Mutating a minibinder against an Acinetobacter EVE domain-containing protein

A leucine in a surface loop was the landmark of this site on the Acinetobacter EVE domain-containing protein. Along with it came a neighbouring proline, strands bearing charged and polar side chains, and another loop offering a tyrosine and a further leucine.

The target sequence was: MQQHWLAYHQAHSEENPFPYAALEQSIVYSKEEFRLNAGDIIWMIQGEKISNKETRYTLVDCFTVHAKATPPAIVSDDFLYAYKGKKSLLTLPLELDKSNEDWQLIHQKFLTKRPGLKKVTTIEATALKNISGITKF

The starting binder, a helical protein of 81 residues, was: QSLEELLERAFRARTPEAFRELYDYIRRHAPAVRDEEDARVVRQVLGELERYLADPNAVSPTVLRRSSAIALERISEAEAQ

Backbone model:
């Protein structure tokens, strides 16, 4: 069964355990090993603080996991795991509008800001599909 | 100079000059992209860069960096033909 996972990165904070994808490929770095399988889906959302009270959220990537990899040395010493795909399913990054009901459903999941990838429920995966327009995985 | 270095320089320096250089490169090489869907993506990225050059607060740096990388990849693929 194909699982969907959500990765969150805060662009202005180096304390985020999930650096965003490298320029040339779909990849997520992790301090912990997760039980992802080839064929699982990773959704990557980045937050950027605009002010002390406002964060801009962007869906920056969505990809099918192809392989585990070893993070390059340029990534922080603490990131021992990487999960990469071949090609992004997302044509261009999408800014997430806080008035969007599907985004509101997902947003609560990020308020914990716990490290690691988070499994998403079927309802949450449907919300992400509605937001992105991605229908084939 | 590699396309990755061009992108990295723009987003490290974050000067109008560095972003103008990135913009000018993408604009000059955009005609190499013949696939209509890819061409539309490149044009959209040029629009994002224009808005950013006019007002750095109008576009998220996160969005702009990823969008620019995608545009450069499409150009690189097209020129390799």
């Amino acid at each position: 069964m194909q699982q969907h996972w959500l990765a969150y990165h805060q662009a202005h904070s180096e304390e985020n355990p999930f650096p965003y994808a490298a320029l040339e490929q779909s990849i997520v770095y992790s301090k912990e090993e997760f039980r992802l399988n080839a064929g699982d889906i990773i959704w990557m959302i980045q937050g950027e603080k605009i002010s002390n009270k406002e964060t801009r959220y962007t869906l920056v990537d969505c990809f099918t996991v192809h392989a585990k990899a070893t993070p390059p040395a340029i990534v922080s010493d603490d990131f021992l795991y990487a999960y990469k795909g071949k090609k992004s399913l997302l044509t261009l990054p999408l800014e997430l509008d806080k008035s969007n009901e599907d985004w509101q459903l997902i947003h609560q999941k990020f308020l914990t800001k716990r490290p690691g990838l988070k499994k998403v429920t079927t309802i949450e995966a449907t919300a992400l599909k509605n937001i992105s327009g991605i229908t084939k995985f | 100079q590699s396309l990755e270095e061009l992108l990295e320089r723009a987003f490290r320096a974050r000067t109008p000059e560095a972003f103008r250089e990135l913009y000018d490169y993408i604009r000059r090489h955009a005609p190499a992209v013949r696939d209509e869907e890819d061409a539309r993506v490149v044009r959209q990225v040029l629009g994002e860069l224009e808005r950013y050059l006019a007002d750095p607060n109008a576009v998220s740096p996160t969005v702009l960096r990823r969008s620019s990388a995608i545009a450069l990849e499409r150009i690189s693929e097209a020129e390799a033909q």

All the structures and effects described here were predicted by computation, and none was tested at the bench. In the starting model, helix 3 of the binder rested on that leucine, target L92, while helix 4 lay across the strands and reached both loops. Each variant was built on the template, meaning the best design up to that point, and compared with it.

The L7F+R66L variant was predicted to lose affinity. Binder L7, in helix 1, had no persistent target contact, whereas R66, in helix 4, formed a salt bridge with target D61 and lay against P93. The variant could not be placed reliably on the target. Leucine cannot pair with a carboxylate, which made R66L the likelier cause, although the mutations were not separated.

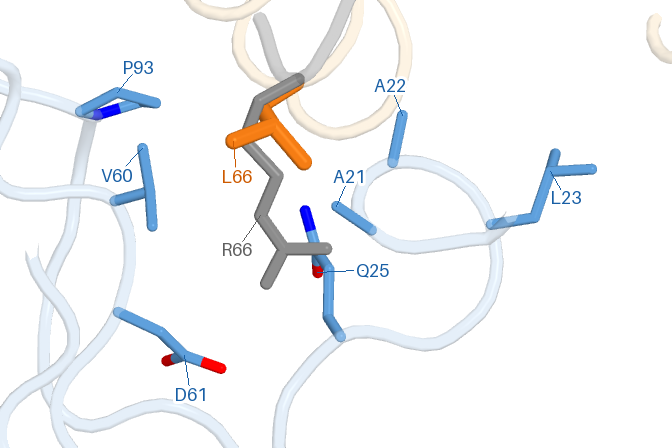
R66L is shown near target Q25, V60, D61 and P93, with the old side chain gray, the new one orange and target residues blue. Here and below, any dashes link polar atoms that lie close in one sampled model; the text counts only contacts that most of the models share.

S60Q was binding-neutral in the model. Binder S60, in the loop before helix 4, hydrogen-bonded to target E48 and touched R56. Glutamine leaned on both without the hydrogen bond, and binder V45 picked up target L92. The added packing may have offset the lost bond, and serine was kept.

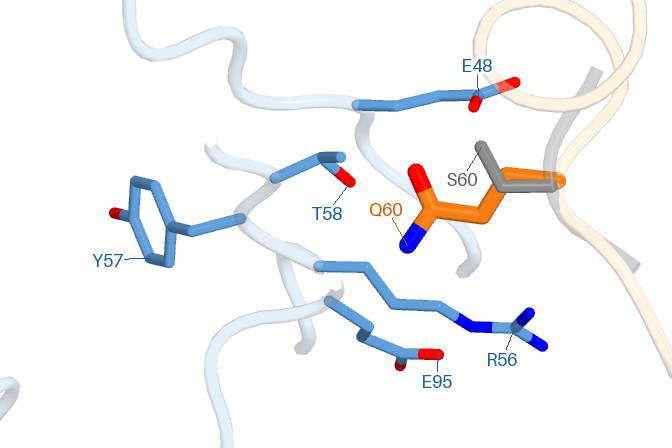
S60Q is shown with target E48, R56 and T58.

Carrying S60R+I70T, the binder was expected to bind worse than the template. No dependable pose emerged. Arginine would put a bulky positive group near target R56, while threonine would shrink the hydrophobic surface that binder I70, in helix 4, had presented to target L92. Either could have contributed.

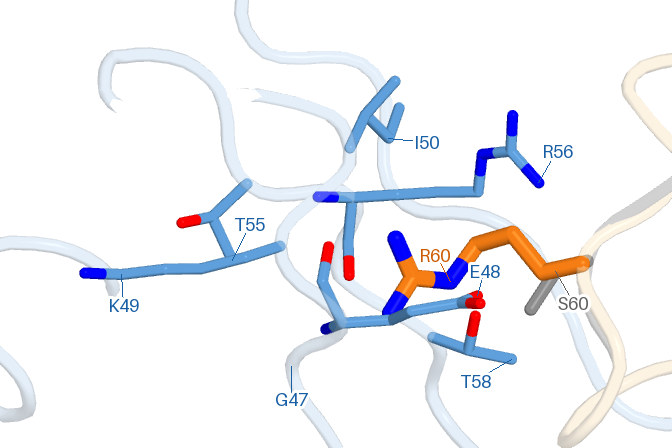
S60R, laid onto the earlier design's pose, is shown with target E48, K49 and R56.

Once V41L was introduced, the predicted interaction weakened. Binder V41 sat in helix 3 against target L92, and with leucine there the binding geometry became uncertain. Since both side chains are hydrophobic, the problem was probably shape, with the shorter, beta-branched valine fitting better.

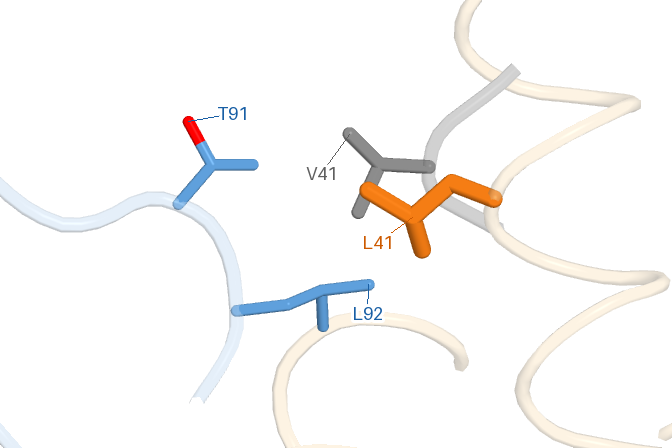
V41L is shown beside target T91 and L92.

R66E disfavored binding in the calculation. It reversed the charge facing target D61, and no convincing complex remained. The natural inference was that repulsion between carboxylates had replaced a useful salt bridge.

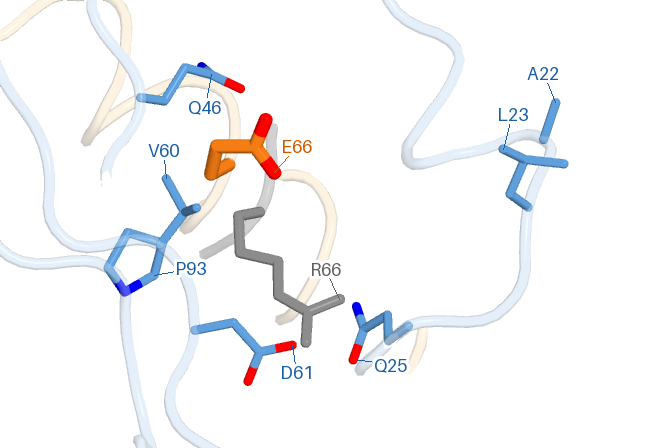
R66E is shown with target Q46, V60, D61 and P93.

The V59S+S67V variant lost predicted affinity. Binder V59, in the loop, had only grazed target R56, and S67, in helix 4, had only grazed L92 and P93. Such light contacts did not explain why the variant lacked a reliable pose, though a looser loop or crowding by the new valine were both possible.

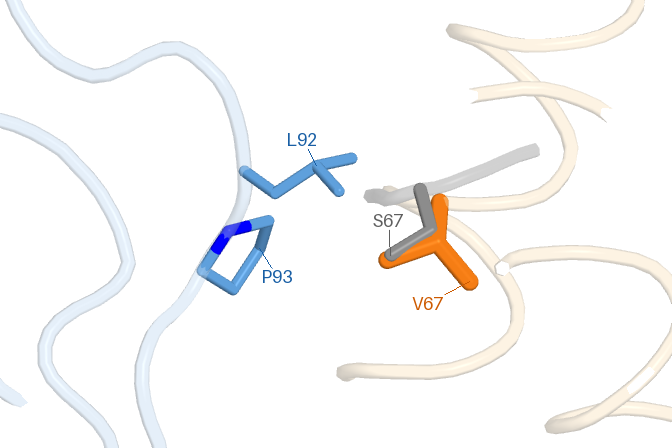
S67V is shown next to target L92 and P93.

E4I was predicted to help binding, and it entered the template. Binder E4, in helix 1, had sat near the similarly negative target E24. Isoleucine merely brushed target A21, so relief of repulsion seemed a better explanation than direct packing. Elsewhere, binder V45 met target L92, and binder R66 gained a hydrogen bond to the backbone of target Q25.

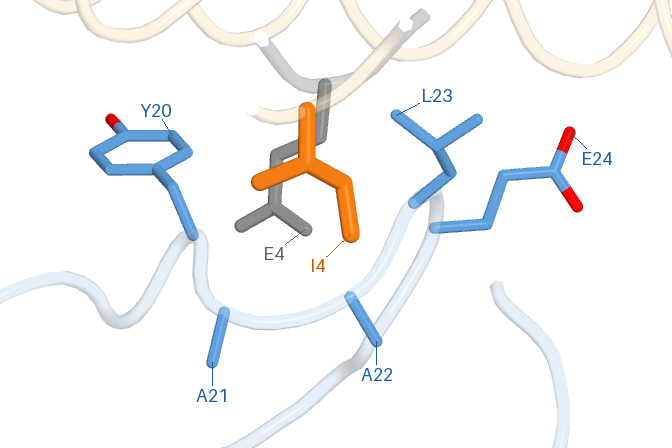
E4I is shown along the target loop from Y20 to E24.

With I4A+S67V, the binder was computed to bind far worse than the new template. Alanine trimmed the side chain near target A21, and valine added a branch beside target L92 and P93. There was no trustworthy pose to inspect. S67V had now appeared in two unfavorable pairs, which cast suspicion on it without isolating it.

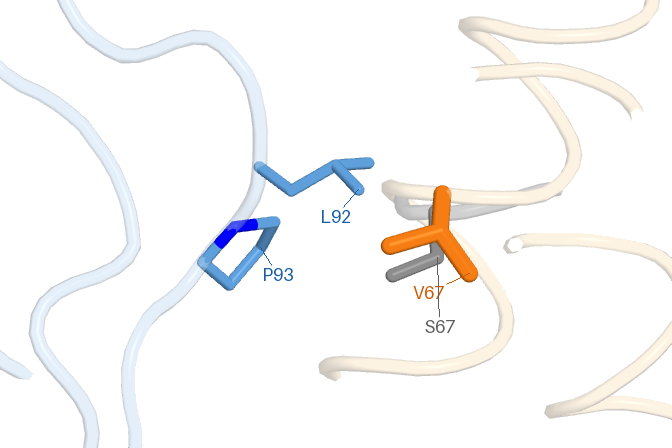
S67V is drawn with target L92 and P93.

When V41L+V63R was introduced, the modelled interaction weakened sharply, leaving the binder's placement unresolved. V41L, facing target L92, had already been unfavorable alone. Binder V63, in helix 4, had nestled against target T58 and P93, where a long, charged arginine may have been an added burden.

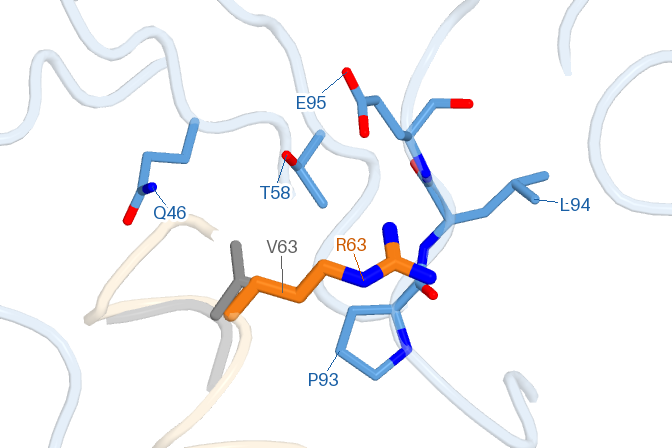
V63R, laid onto the earlier design's pose, is shown with target T58, P93 and E95.

F11Y+E73Y strongly favored predicted binding, and both mutations were carried forward. In helix 1, F11 had made no lasting contact, but Y11 reached target P19 and Y20. In helix 4, Y73 lay on target L23 and E24 as the glutamate had, plausibly covering the leucine better while removing a negative charge beside E24. The pose also shifted. Binder S60 lost hydrogen bonds to target Q46 and E48, and binder V63 left target P93, while binder S60, P61 and T62 settled against target R56, E48 and Q46, respectively. The gain could not be assigned to either tyrosine alone.

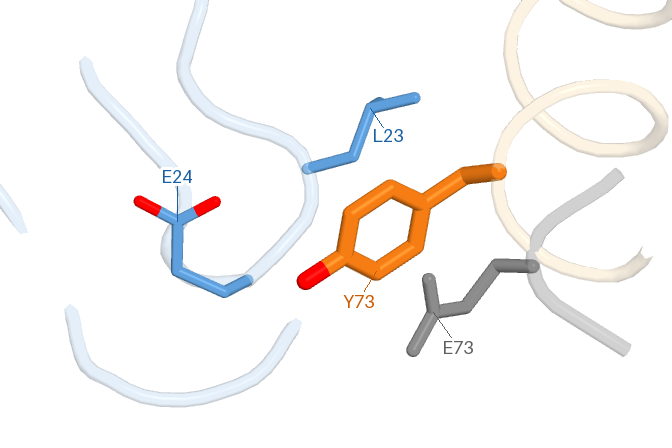
E73Y is shown with target L23 and E24.

The P61M variant gained affinity in the model and became the template. At the start of helix 4, binder P61 had rested against target E48, whereas M61 made a backbone hydrogen bond to it. Proline has no amide hydrogen to donate, so the benefit may have owed more to the backbone than to the methionine side chain. Binder L3 also engaged target L23, and binder I4 engaged Y20 and A22. In exchange, binder Y11 left target P19, and binder R65 lost a salt bridge to E48.

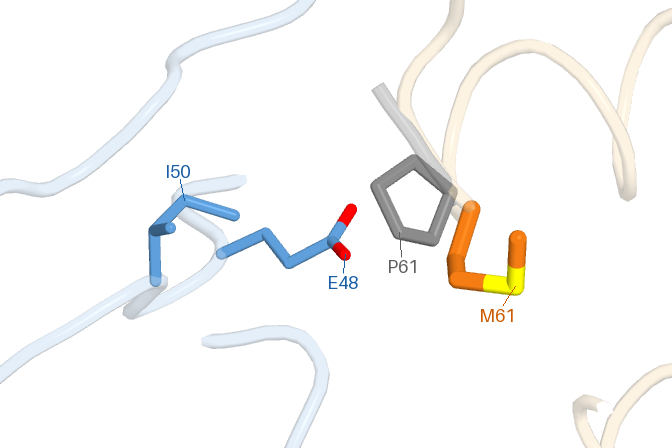
P61M is shown with target E48 and I50.

R12T was predicted to hinder binding severely. Neither arginine nor threonine at this helix 1 position touched the target consistently, yet binder I4 lost target Y20 and A22, and binder S67 lost target P93. The effect was presumably indirect, perhaps because beta-branched threonine suits a helix poorly.

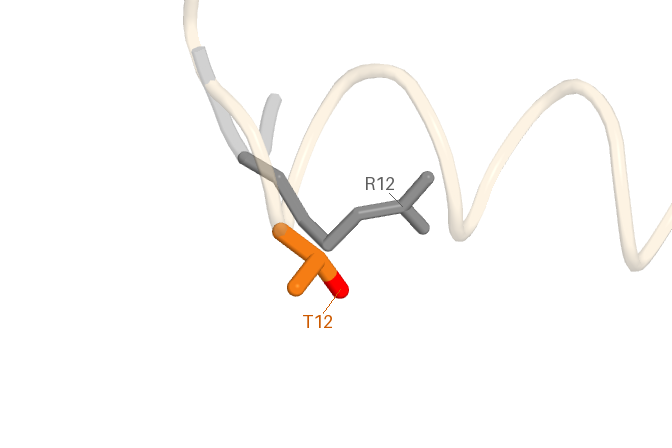
R12T is shown on the binder, with no target residue close enough to draw.

Carrying R12T+R66Y, the binder was expected to bind worse than the template. T12 again stayed clear of the target. Binder R66 had bonded to target D61 and the V60 backbone, whereas Y66 only lay against V60 and P93. Binder I4 also lost target Y20, and binder M61 its bond to E48. Still, the decline was smaller than with R12T alone, so it could not be pinned on the tyrosine.

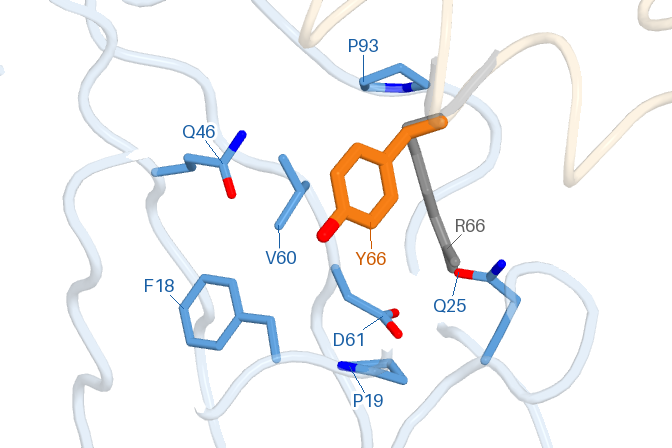
R66Y is shown with target Q25, V60, D61 and P93.

Once V45Y was introduced, the computed interaction weakened greatly. Binder V45, in helix 3, had just skimmed target L92, and the tyrosine variant gave no credible arrangement. A light contact need not mean spare room, and the ring may simply have been too large.

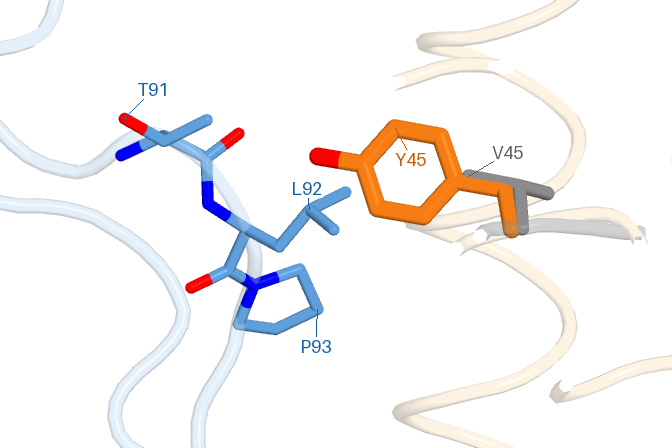
V45Y, laid onto the earlier design's pose, is shown with target T91, L92 and P93.

I4E+R12T strongly disfavored binding in the model. Binder I4 had spanned target Y20, A22 and L23, but glutamate retained only L23. T12 made no regular contact, and extra packing of binder R66 against target D61 did not compensate. Glutamate seemed ill suited to this hydrophobic patch, though R12T alone had already produced a large loss.

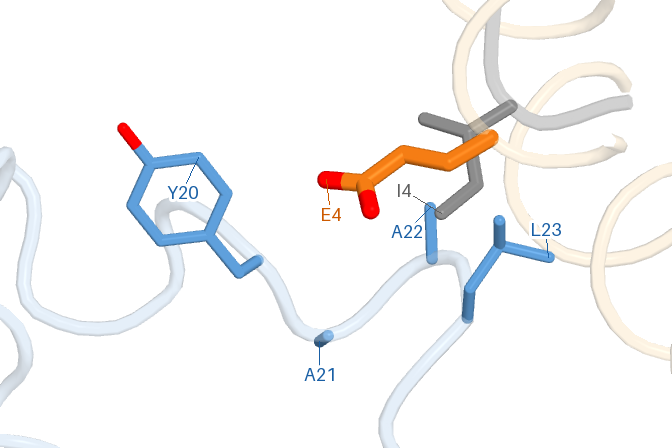
I4E is shown with target Y20, A21, A22 and L23.

The Y52K+R66Y variant was predicted to lose affinity. Position 52, in binder helix 3, had no stable target contact before or after. Y66 again rested on target V60 and P93 without arginine's salt bridge or hydrogen bond, and binder I4 lost target A22. The missing polar bonds were a plausible cause, but lysine might also have disturbed the binder's fold.

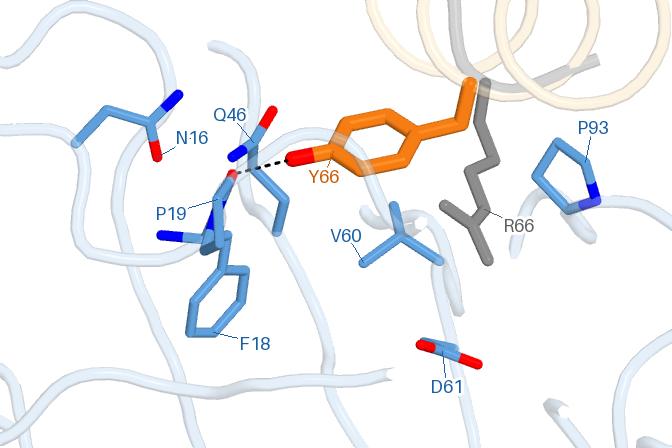
R66Y is drawn with target F18, V60, D61 and P93.

Y73L hindered predicted binding. Leucine did not maintain the tyrosine's contacts with target L23 and E24, and binder L3, I4 and R65 lost their packing against target L23, A22 and Y20, respectively. Hydrophobicity alone was apparently insufficient here, and the ring's reach probably helped hold the binder against this loop.

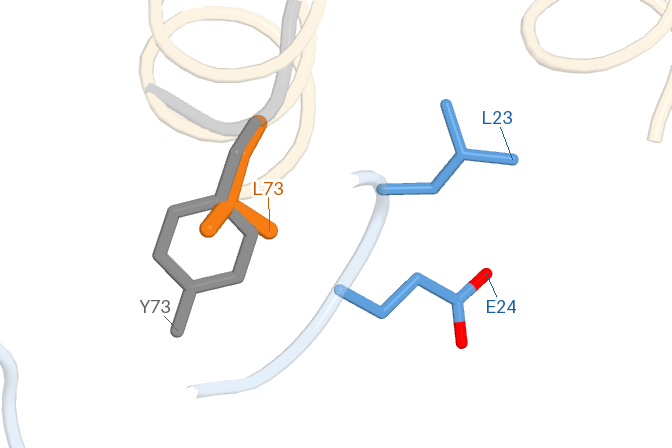
Y73L is shown beside target L23 and E24.

With F19I+R66Y, the binder was computed to bind far worse than the template. Y66 hydrogen-bonded to target Q46 and touched V60 and P93, but lacked the D61 salt bridge. Position 19, in binder helix 2, had no sustained target contact with either side chain. Binder L3 and L72 both lost target L23, and binder I4 lost A22, so F19I may have altered the packing between helices, although its share was not isolated.

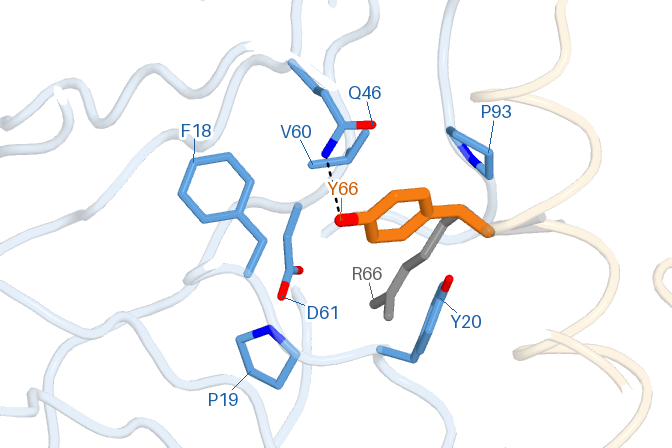
R66Y is shown with target Y20, Q46, V60, D61 and P93.

The best design overall carried E4I+F11Y+P61M+E73Y. It was predicted to bind far better than the start, with a confidently modelled interface.

Its sequence was: QSLIELLERAYRARTPEAFRELYDYIRRHAPAVRDEEDARVVRQVLGELERYLADPNAVSMTVLRRSSAIALYRISEAEAQ

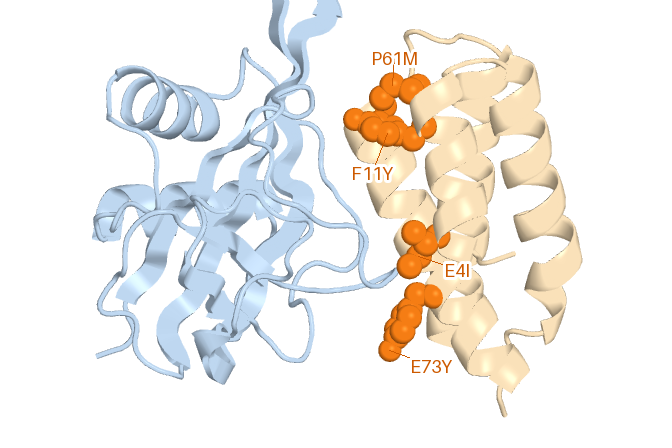
The whole final complex is shown with the target pale blue, the binder pale orange and the side chains that differ from the start as orange spheres.

Taken together, the predictions favored polar bonds to the target's strands and hydrophobic cover for its loops. On the strands, that meant arginine at binder position 66 for target D61 and the V60 backbone, and a residue at 61 whose backbone could bond to target E48, supported by binder T62. At the target's Y20 to E24 loop, the preferred design had isoleucine at 4 and tyrosine at 73, backed by binder L3, E8, R65, A69 and L72, while the separate value of Y11 remained unknown. Around target L92 and P93, it kept binder V41, Q44, S67 and I70.

The predictions argued against acidic side chains facing target E24 or D61, larger side chains at binder positions 41 and 45, and trading the ring at 73 for leucine. They also favored keeping binder R12 over threonine, a reminder that a residue can matter to an interface without steadily touching the target.